The target is a putative ankyrin-like protein.

Target sequence (residues written without a prefix): MTDGLSNEVIAGTFDLARQGRLGPLGEMLDAGVPVDVRNPRGDTLLIIAAYAEQTDVVADLIARGADKDAVNANGQTAVSCAVFRRNEPLLRMLLAAGADQDAGAHTAREVADQFQLTEMRAVLDSY

Starting antibody Fv (heavy chain H: and light chain L:, each numbered sequentially): VH: QVQLVQSGAEVKKPGSSVKVSCKASGYTFTSYVIHWVRQAPGQGLEWIGYIDPRKGEAEYNQKFKDKATITADESTNTAYMELSSLRSEDTAVYYCARLFFMLDYWGQGTLVTVSS VL: DIQMTQSPSTLSASVGDRVTITCSASSSVGFIHWYQQKPGKAPKLLIYTNSNLYSGVPARFSGSGSGTEFTLTISSLQPDDFATYYCHQDFSDPETFGQGTKVEVK

Here is the predicted structure of the unmutated complex.
Amino acid sequence: MTDGLSNEVIAGTFDLARQGRLGPLGEMLDAGVPVDVRNPRGDTLLIIAAYAEQTDVVADLIARGADKDAVNANGQTAVSCAVFRRNEPLLRMLLAAGADQDAGAHTAREVADQFQLTEMRAVLDSY
Amino acid sequence: QVQLVQSGAEVKKPGSSVKVSCKASGYTFTSYVIHWVRQAPGQGLEWIGYIDPRKGEAEYNQKFKDKATITADESTNTAYMELSSLRSEDTAVYYCARLFFMLDYWGQGTLVTVSS
Amino acid sequence: DIQMTQSPSTLSASVGDRVTITCSASSSVGFIHWYQQKPGKAPKLLIYTNSNLYSGVPARFSGSGSGTEFTLTISSLQPDDFATYYCHQDFSDPETFGQGTKVEVK
Repeated sequence: MTDGLSNEVIAGTFDLARQGRLGPLGEMLDAGVPVDVRNPRGDTLLIIAAYAEQTDVVADLIARGADKDAVNANGQTAVSCAVFRRNEPLLRMLLAAGADQDAGAHTAREVADQFQLTEMRAVLDSY
Repeated sequence: QVQLVQSGAEVKKPGSSVKVSCKASGYTFTSYVIHWVRQAPGQGLEWIGYIDPRKGEAEYNQKFKDKATITADESTNTAYMELSSLRSEDTAVYYCARLFFMLDYWGQGTLVTVSS
Repeated sequence: DIQMTQSPSTLSASVGDRVTITCSASSSVGFIHWYQQKPGKAPKLLIYTNSNLYSGVPARFSGSGSGTEFTLTISSLQPDDFATYYCHQDFSDPETFGQGTKVEVK
């Protein structure tokens, strides 16, 4: 795969992550799409997968060495997205993998507080 | 307290341009993307685009790419949207809104009326 | 572009009625948000990600759905609820809103 990836290929790869299409996404990554590729909103595949609650995709991207602390244009990280989606198993997976809950312009604790997500805050505090 | 305060109503002739301002207060301006949404009289909401005020980078709905120019001034905590080559169908209320996972705070709206 | 189609466009109801508004997406979206708008006012966020009530929103509001079909329900309509309601998808660019559902007094 050349460095000159088209916008359509990049957008399609993000669609695969969003849809949880683990097999086809893995084929794109094996073919040379960078694991930390960014879309125009500054998301990585990991951030999009976390926001879409695609837990299997998140696990695979972590195993492929995705940047767990990447921050998009909205100041969000995969951890803050897991908090926002109220997804405790996903949040625990990210934290156990060593993601920094203090990363981003909007930390995971700030998100939990603003949306009054007391259970998510308790998970964050336990780490 | 988060506030988005927009500039006042405008009456414009066809072919002219207008620049709507959206002044933010009560939060760190560069930490949040600002979206622009319009509402024609008696009609629904239509997404125009957004700006990342930290980078000064804007993205647009393709429908508005040749109509709208979105900018931000970090020093005054103000986002702007300029509409060019105004036509009567551009008559609408234009809103700015802050993104925090969804559009959580909205400006009061700016009515732009285009008539001869 | 993903089109969001609301049904009905206008709904006449009385205080105490159960009101159901639907939103249909032209292709699958992960989730939607709901906004309430009163005349002369900016929209206000009501429900995010299908079913989560925004802070301060009364419990009589609820949302459900997935894929292409979503609903907003008001379990017992109150005078403050006469307004126009919009669904919104931000899953795919361009972001799109439904055309709106006006809930008006019968």

All structures and outcomes here come from computation, not from experiment.

Problem: Indicate whether H:L99D raises, lowers, or preserves predicted binding to the target.

Solution: It raises it. In CDR-H3, leucine only rests against the target's loop residue N74. Aspartate keeps that contact and adds a hydrogen bond, while H:F101 gains contact with F115. A polar partner probably suits the amide of N74 better than a hydrocarbon does. The mutation enters the working design.

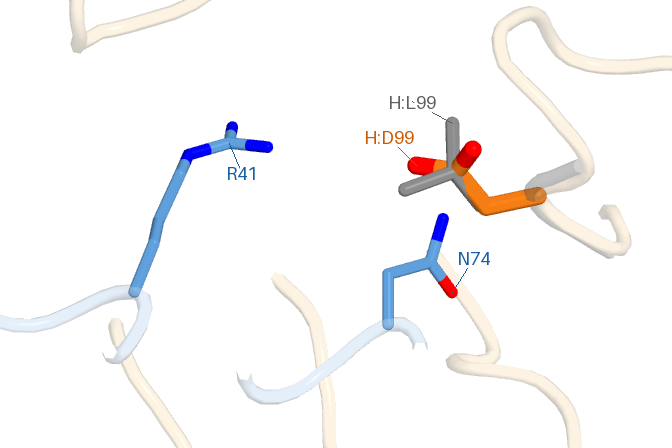
H:L99D beside R41 and N74, with the old side chain gray, the new one orange and target residues blue. Each close-up shows one of several predicted models, with close polar atoms joined by dashes; the discussion ignores those that don't recur across predictions.

Problem: Could you tell me whether L:G30N improves predicted affinity?

Solution: No, it holds steady. The CDR-L1 glycine grazes R85, whereas asparagine lies against A52 and hydrogen-bonds to its backbone. L:F91 loses its own contact with A52, so the changes may cancel. Glycine stays.

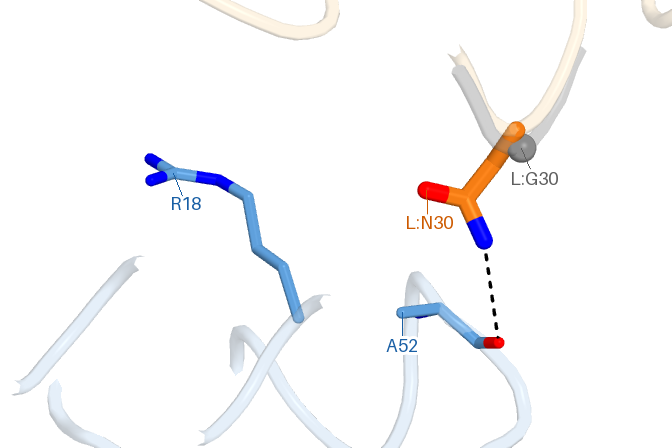
L:G30N with R18 and A52.

Problem: Suppose H:S31N is introduced. What happens to modelled binding?

Solution: Probably little changes. Both residues at this CDR-H1 position make a backbone hydrogen bond to H106. Asparagine also reaches A105, but that small addition apparently counts for little here. The working design keeps serine this round.

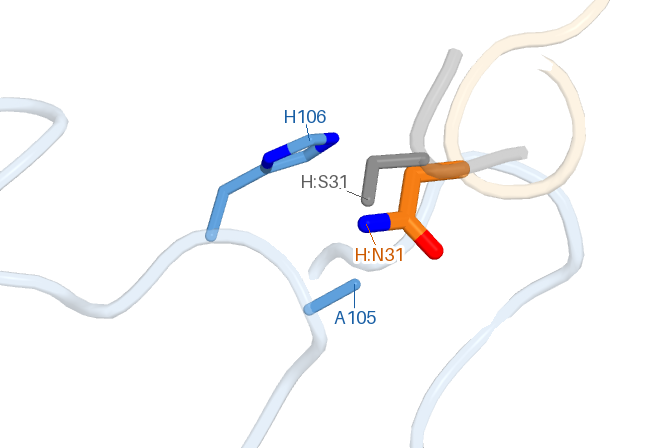
H:S31N with A105 and H106.

Problem: Does H:E59P represent a predicted improvement in binding?

Solution: No, a regression. The CDR-H2 glutamate lies against P40 in a target loop, and the shorter proline scarcely reaches it. The lost contact is a plausible cause, and proline may also strain the backbone. Glutamate stays.

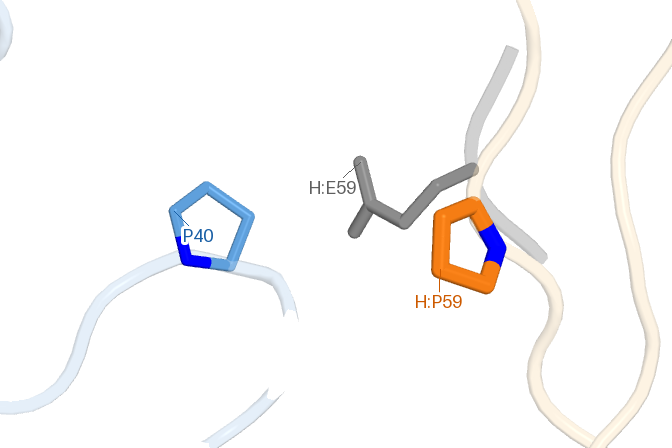
H:E59P with P40.

Problem: Is H:S31N/H:V33L expected to bind better or worse than the working design?

Solution: Better. H:N31 again adds contact with A105. Also in CDR-H1, leucine keeps valine's packing and backbone hydrogen bond with N74 and extends to R41 and A73. L:N52 settles against R86, although L:D93 and L:E95 lose their salt bridges to R41.

Since H:S31N alone is neutral, the gain probably comes from leucine's longer reach, alone or in concert with the asparagine. Both mutations carry forward.

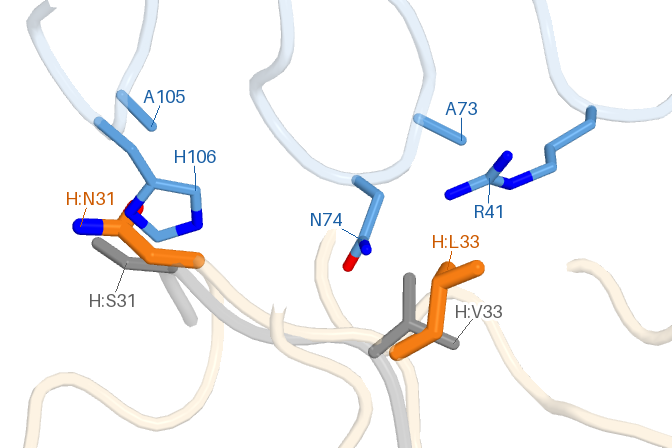
H:S31N/H:V33L with R41, A73, N74, A105 and H106.

Problem: What happens to predicted binding with H:F101T?

Solution: It falls sharply. This CDR-H3 phenylalanine sits among Q76 and the helical residues S80, C81, F84 and V111. Threonine is probably too small and polar to fill that space, but the variant has no reliable modelled pose, so its contacts are unknown. Phenylalanine stays.

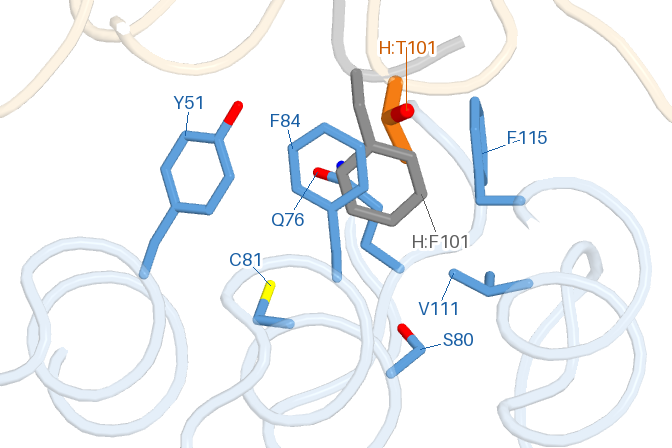
H:F101T with Y51, Q76, S80, C81, F84, V111 and F115.

Problem: Indicate whether H:D99T/L:F31W raises, lowers, or preserves predicted binding.

Solution: It lowers it. Threonine gives up aspartate's hydrogen bonds to N74 and only brushes that residue. In CDR-L1, tryptophan keeps phenylalanine's contact with Y51 but trades R85 for A52. The light chain's salt bridges to R41 return, while L:N52 no longer lies against R86. Losing the N74 bonds may matter, but the two mutations cannot be judged separately. Neither is kept.

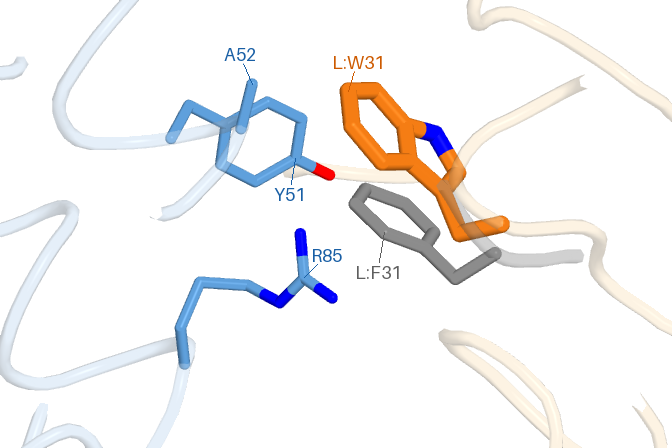
L:F31W with Y51, A52 and R85.

Problem: Could you tell me whether H:F101S improves predicted affinity?

Solution: No, it drops steeply. Serine hydrogen-bonds to Q76, makes a backbone hydrogen bond with Y51, and touches Y51 and F84. However, the ring's contacts with S80, C81 and V111 vanish, and H:D99 loosens its hold on N74. Polar bonds seem a poor substitute for filling this largely hydrophobic pocket. The mutation is dropped.

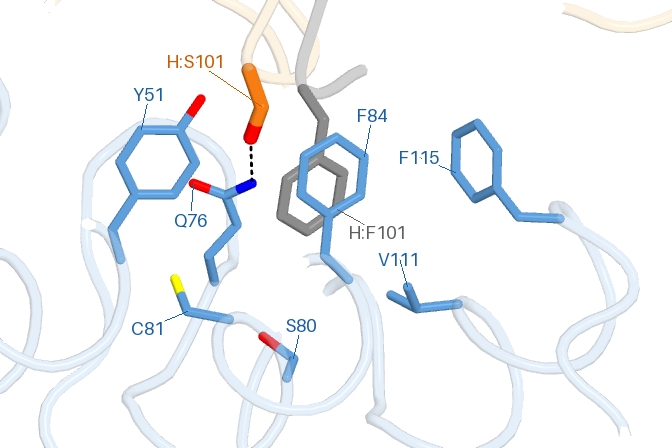
H:F101S with Y51, Q76, S80, C81, F84, V111 and F115.

Problem: Suppose L:D90F is introduced. What happens to modelled binding?

Solution: It hardly moves. The CDR-L3 aspartate is only just in contact with Y51. Phenylalanine makes a backbone hydrogen bond with that residue, but its ring finds no substantial packing on the target, which may be why the extra bulk brings nothing. Aspartate stays.

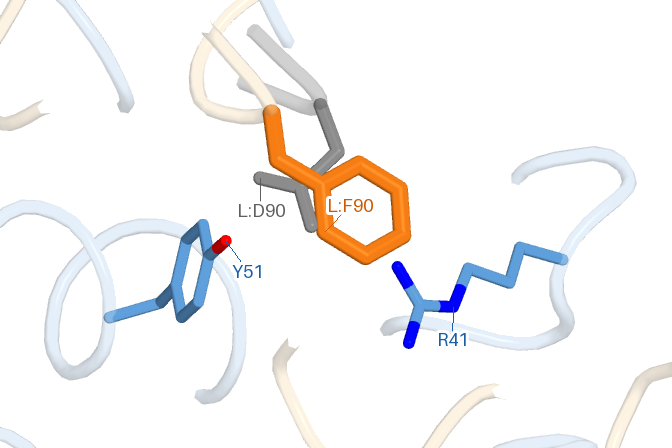
L:D90F with R41 and Y51.

Problem: Does H:Y32F represent a predicted improvement in binding?

Solution: No, it is neither better nor worse. Either ring at this CDR-H1 position rests against H106, suggesting that the tyrosine hydroxyl contributes little. The working design is unchanged.

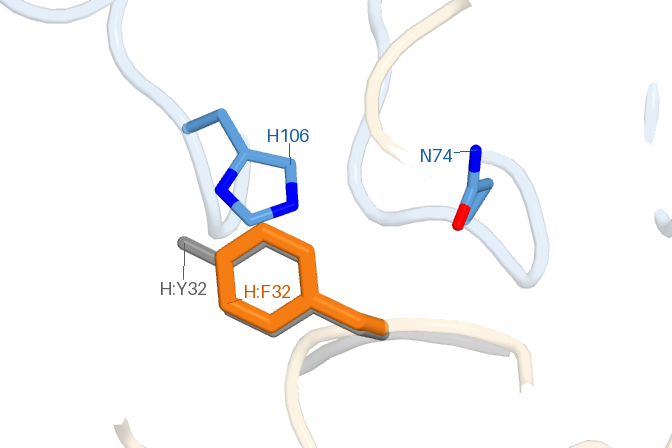
H:Y32F with N74 and H106.

Problem: Is H:Y32H expected to bind better or worse than the working design?

Solution: Better. Histidine keeps a ring against the target's H106 and adds a hydrogen bond to it. Its ring nitrogens probably offer a well-placed polar partner that tyrosine and phenylalanine lack.

The surroundings shift too. L:D93 and L:E95 regain their salt bridges to R41, and H:F101 trades S80 for Y51. H:N31 and H:D99 lose their backbone hydrogen bonds to H106 and N74, respectively. The mutation carries forward.

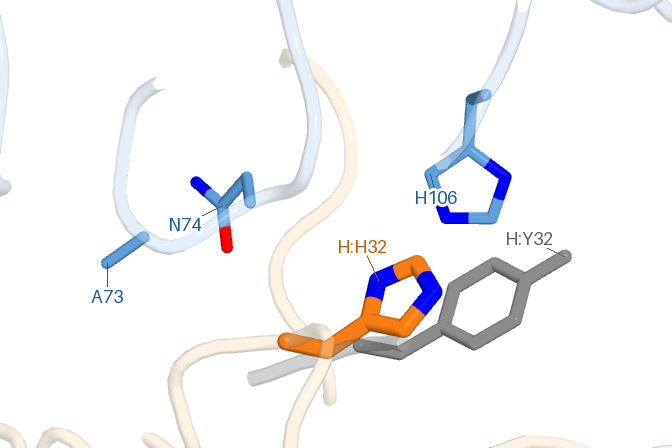
H:Y32H with A73, N74 and H106.

Problem: What happens to predicted binding with H:D99Y/L:Y48T?

Solution: It goes down. H:D99 by now forms a salt bridge with R41 as well as a hydrogen bond to N74, and tyrosine retains only packing against N74. In the light-chain framework, L:Y48 lies against F84 and F115, which the smaller threonine hardly reaches. Either the lost polar bonds or the lost aromatic contact could be responsible. Neither mutation is kept.

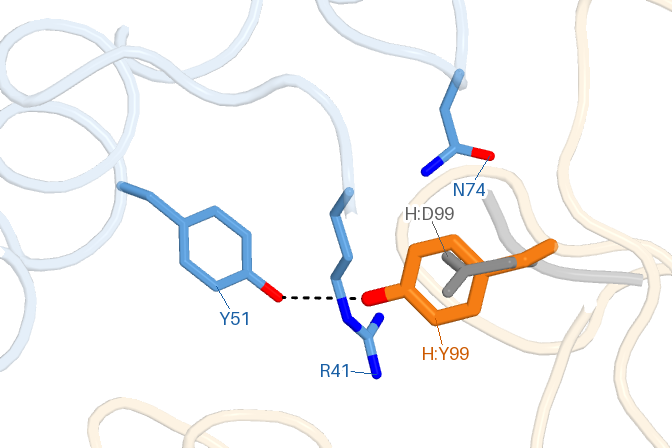
H:D99Y with R41, Y51 and N74.

Problem: Indicate whether H:F101Q raises, lowers, or preserves predicted binding.

Solution: It lowers it greatly. Glutamine keeps the backbone hydrogen bond with Y51, still touches Q76 and F84, and adds a hydrogen bond to Q76. It loses the ring's packing against Y51, C81, V111 and F115. Even a longer polar side chain seems unable to replace a broad hydrophobic face, so phenylalanine stays.

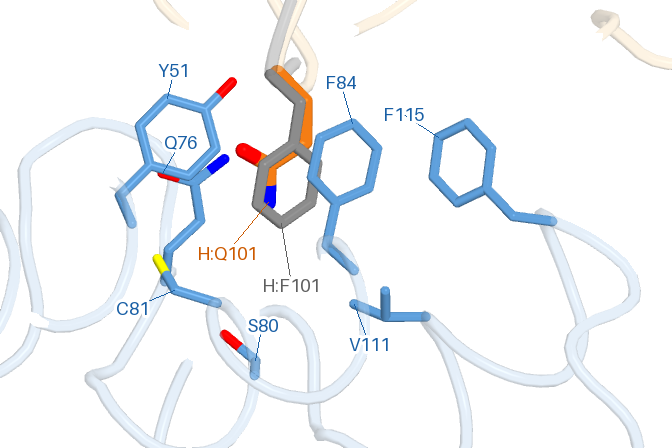
H:F101Q with Y51, Q76, S80, C81, F84, V111 and F115.

Problem: Could you tell me whether H:N31G improves predicted affinity?

Solution: No, it drops. Glycine restores the backbone hydrogen bond to H106 but loses A105, and H:L33 slips away from R41. Serine also lacks the A105 contact and earlier matches asparagine, so that loss is an incomplete explanation. Glycine may leave CDR-H1 too flexible. Asparagine stays.

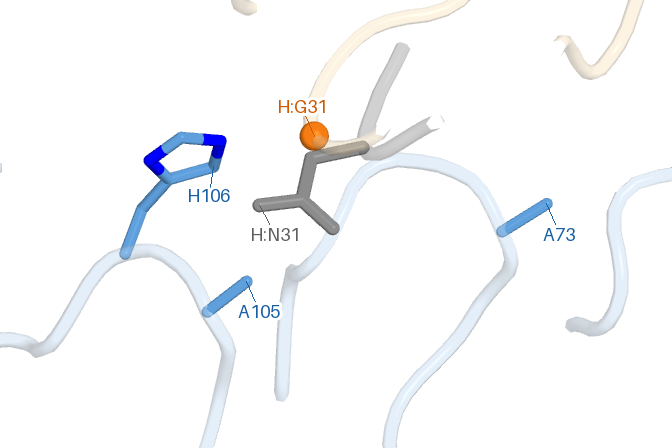
H:N31G with A73, A105 and H106.

Problem: Suppose H:D52W/H:F101I is introduced. What happens to modelled binding?

Solution: It weakens. In CDR-H2, aspartate only skims A73, while tryptophan spreads over P40, R41, G42 and A73. Isoleucine keeps contact with Y51, F84 and F115 but loses Q76, C81, V111 and the backbone bond with Y51. H:L33 also loses packing against N74, and H:M102 against F84.

The decline is milder than with polar residues at H:101, perhaps because isoleucine is hydrophobic or because tryptophan compensates. The pair cannot distinguish these possibilities, and neither mutation is kept.

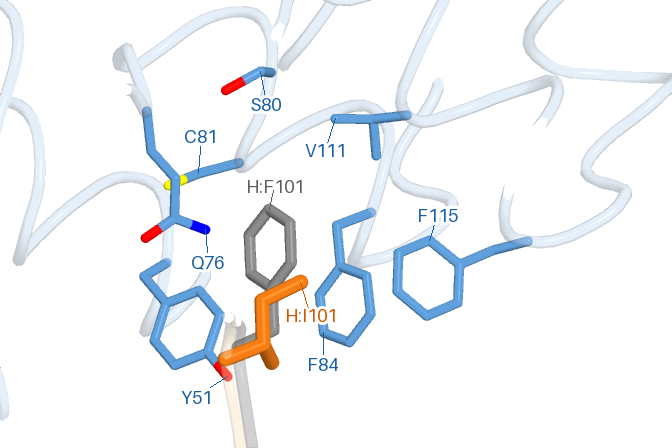
H:F101I with Y51, Q76, S80, C81, F84, V111 and F115.

The best design overall carries H:S31N/H:Y32H/H:V33L/H:L99D and the original light chain. It is predicted to bind far better than the starting design, and its interface is modelled with confidence.

Final sequence: VH: QVQLVQSGAEVKKPGSSVKVSCKASGYTFTNHLIHWVRQAPGQGLEWIGYIDPRKGEAEYNQKFKDKATITADESTNTAYMELSSLRSEDTAVYYCARDFFMLDYWGQGTLVTVSS VL: DIQMTQSPSTLSASVGDRVTITCSASSSVGFIHWYQQKPGKAPKLLIYTNSNLYSGVPARFSGSGSGTEFTLTISSLQPDDFATYYCHQDFSDPETFGQGTKVEVK

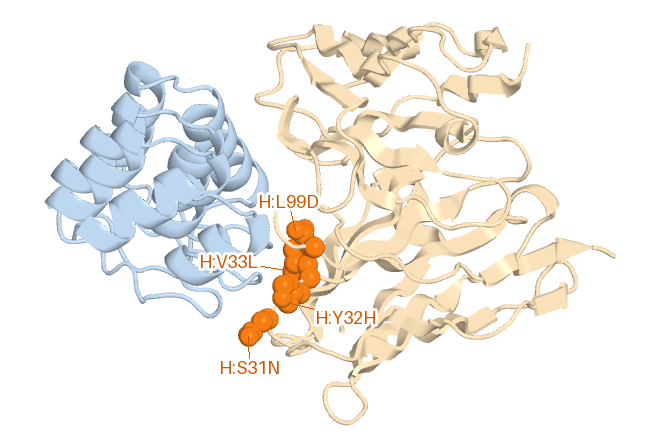
The whole final complex, with the target pale blue, the binder pale orange and the side chains that differ from the start as orange spheres.

For this target, the predictions favor a hydrophobic core with well-placed polar contacts around it. The clearest preference is for phenylalanine at H:101, among Y51, Q76, C81, F84, V111 and F115. H:F100, H:M102 and L:Y48 extend the cover over the F84 and F115 patch, though none is tested alone.

On the target's loops, the predictions favor aspartate at H:99 for N74 and R41, histidine at H:32 for H106, leucine at H:33 to span R41, A73 and N74, and glutamate retained at H:59 against P40. L:D93 and L:E95 supply further negative charge around R41.

Above all, they argue against small or polar replacements for H:F101, and also against glycine at H:31 and proline at H:59. An added hydrogen bond is no guarantee of a predicted gain: it accompanies improvement at H:99 and H:32, where existing packing survives, but does not make up for an emptied pocket.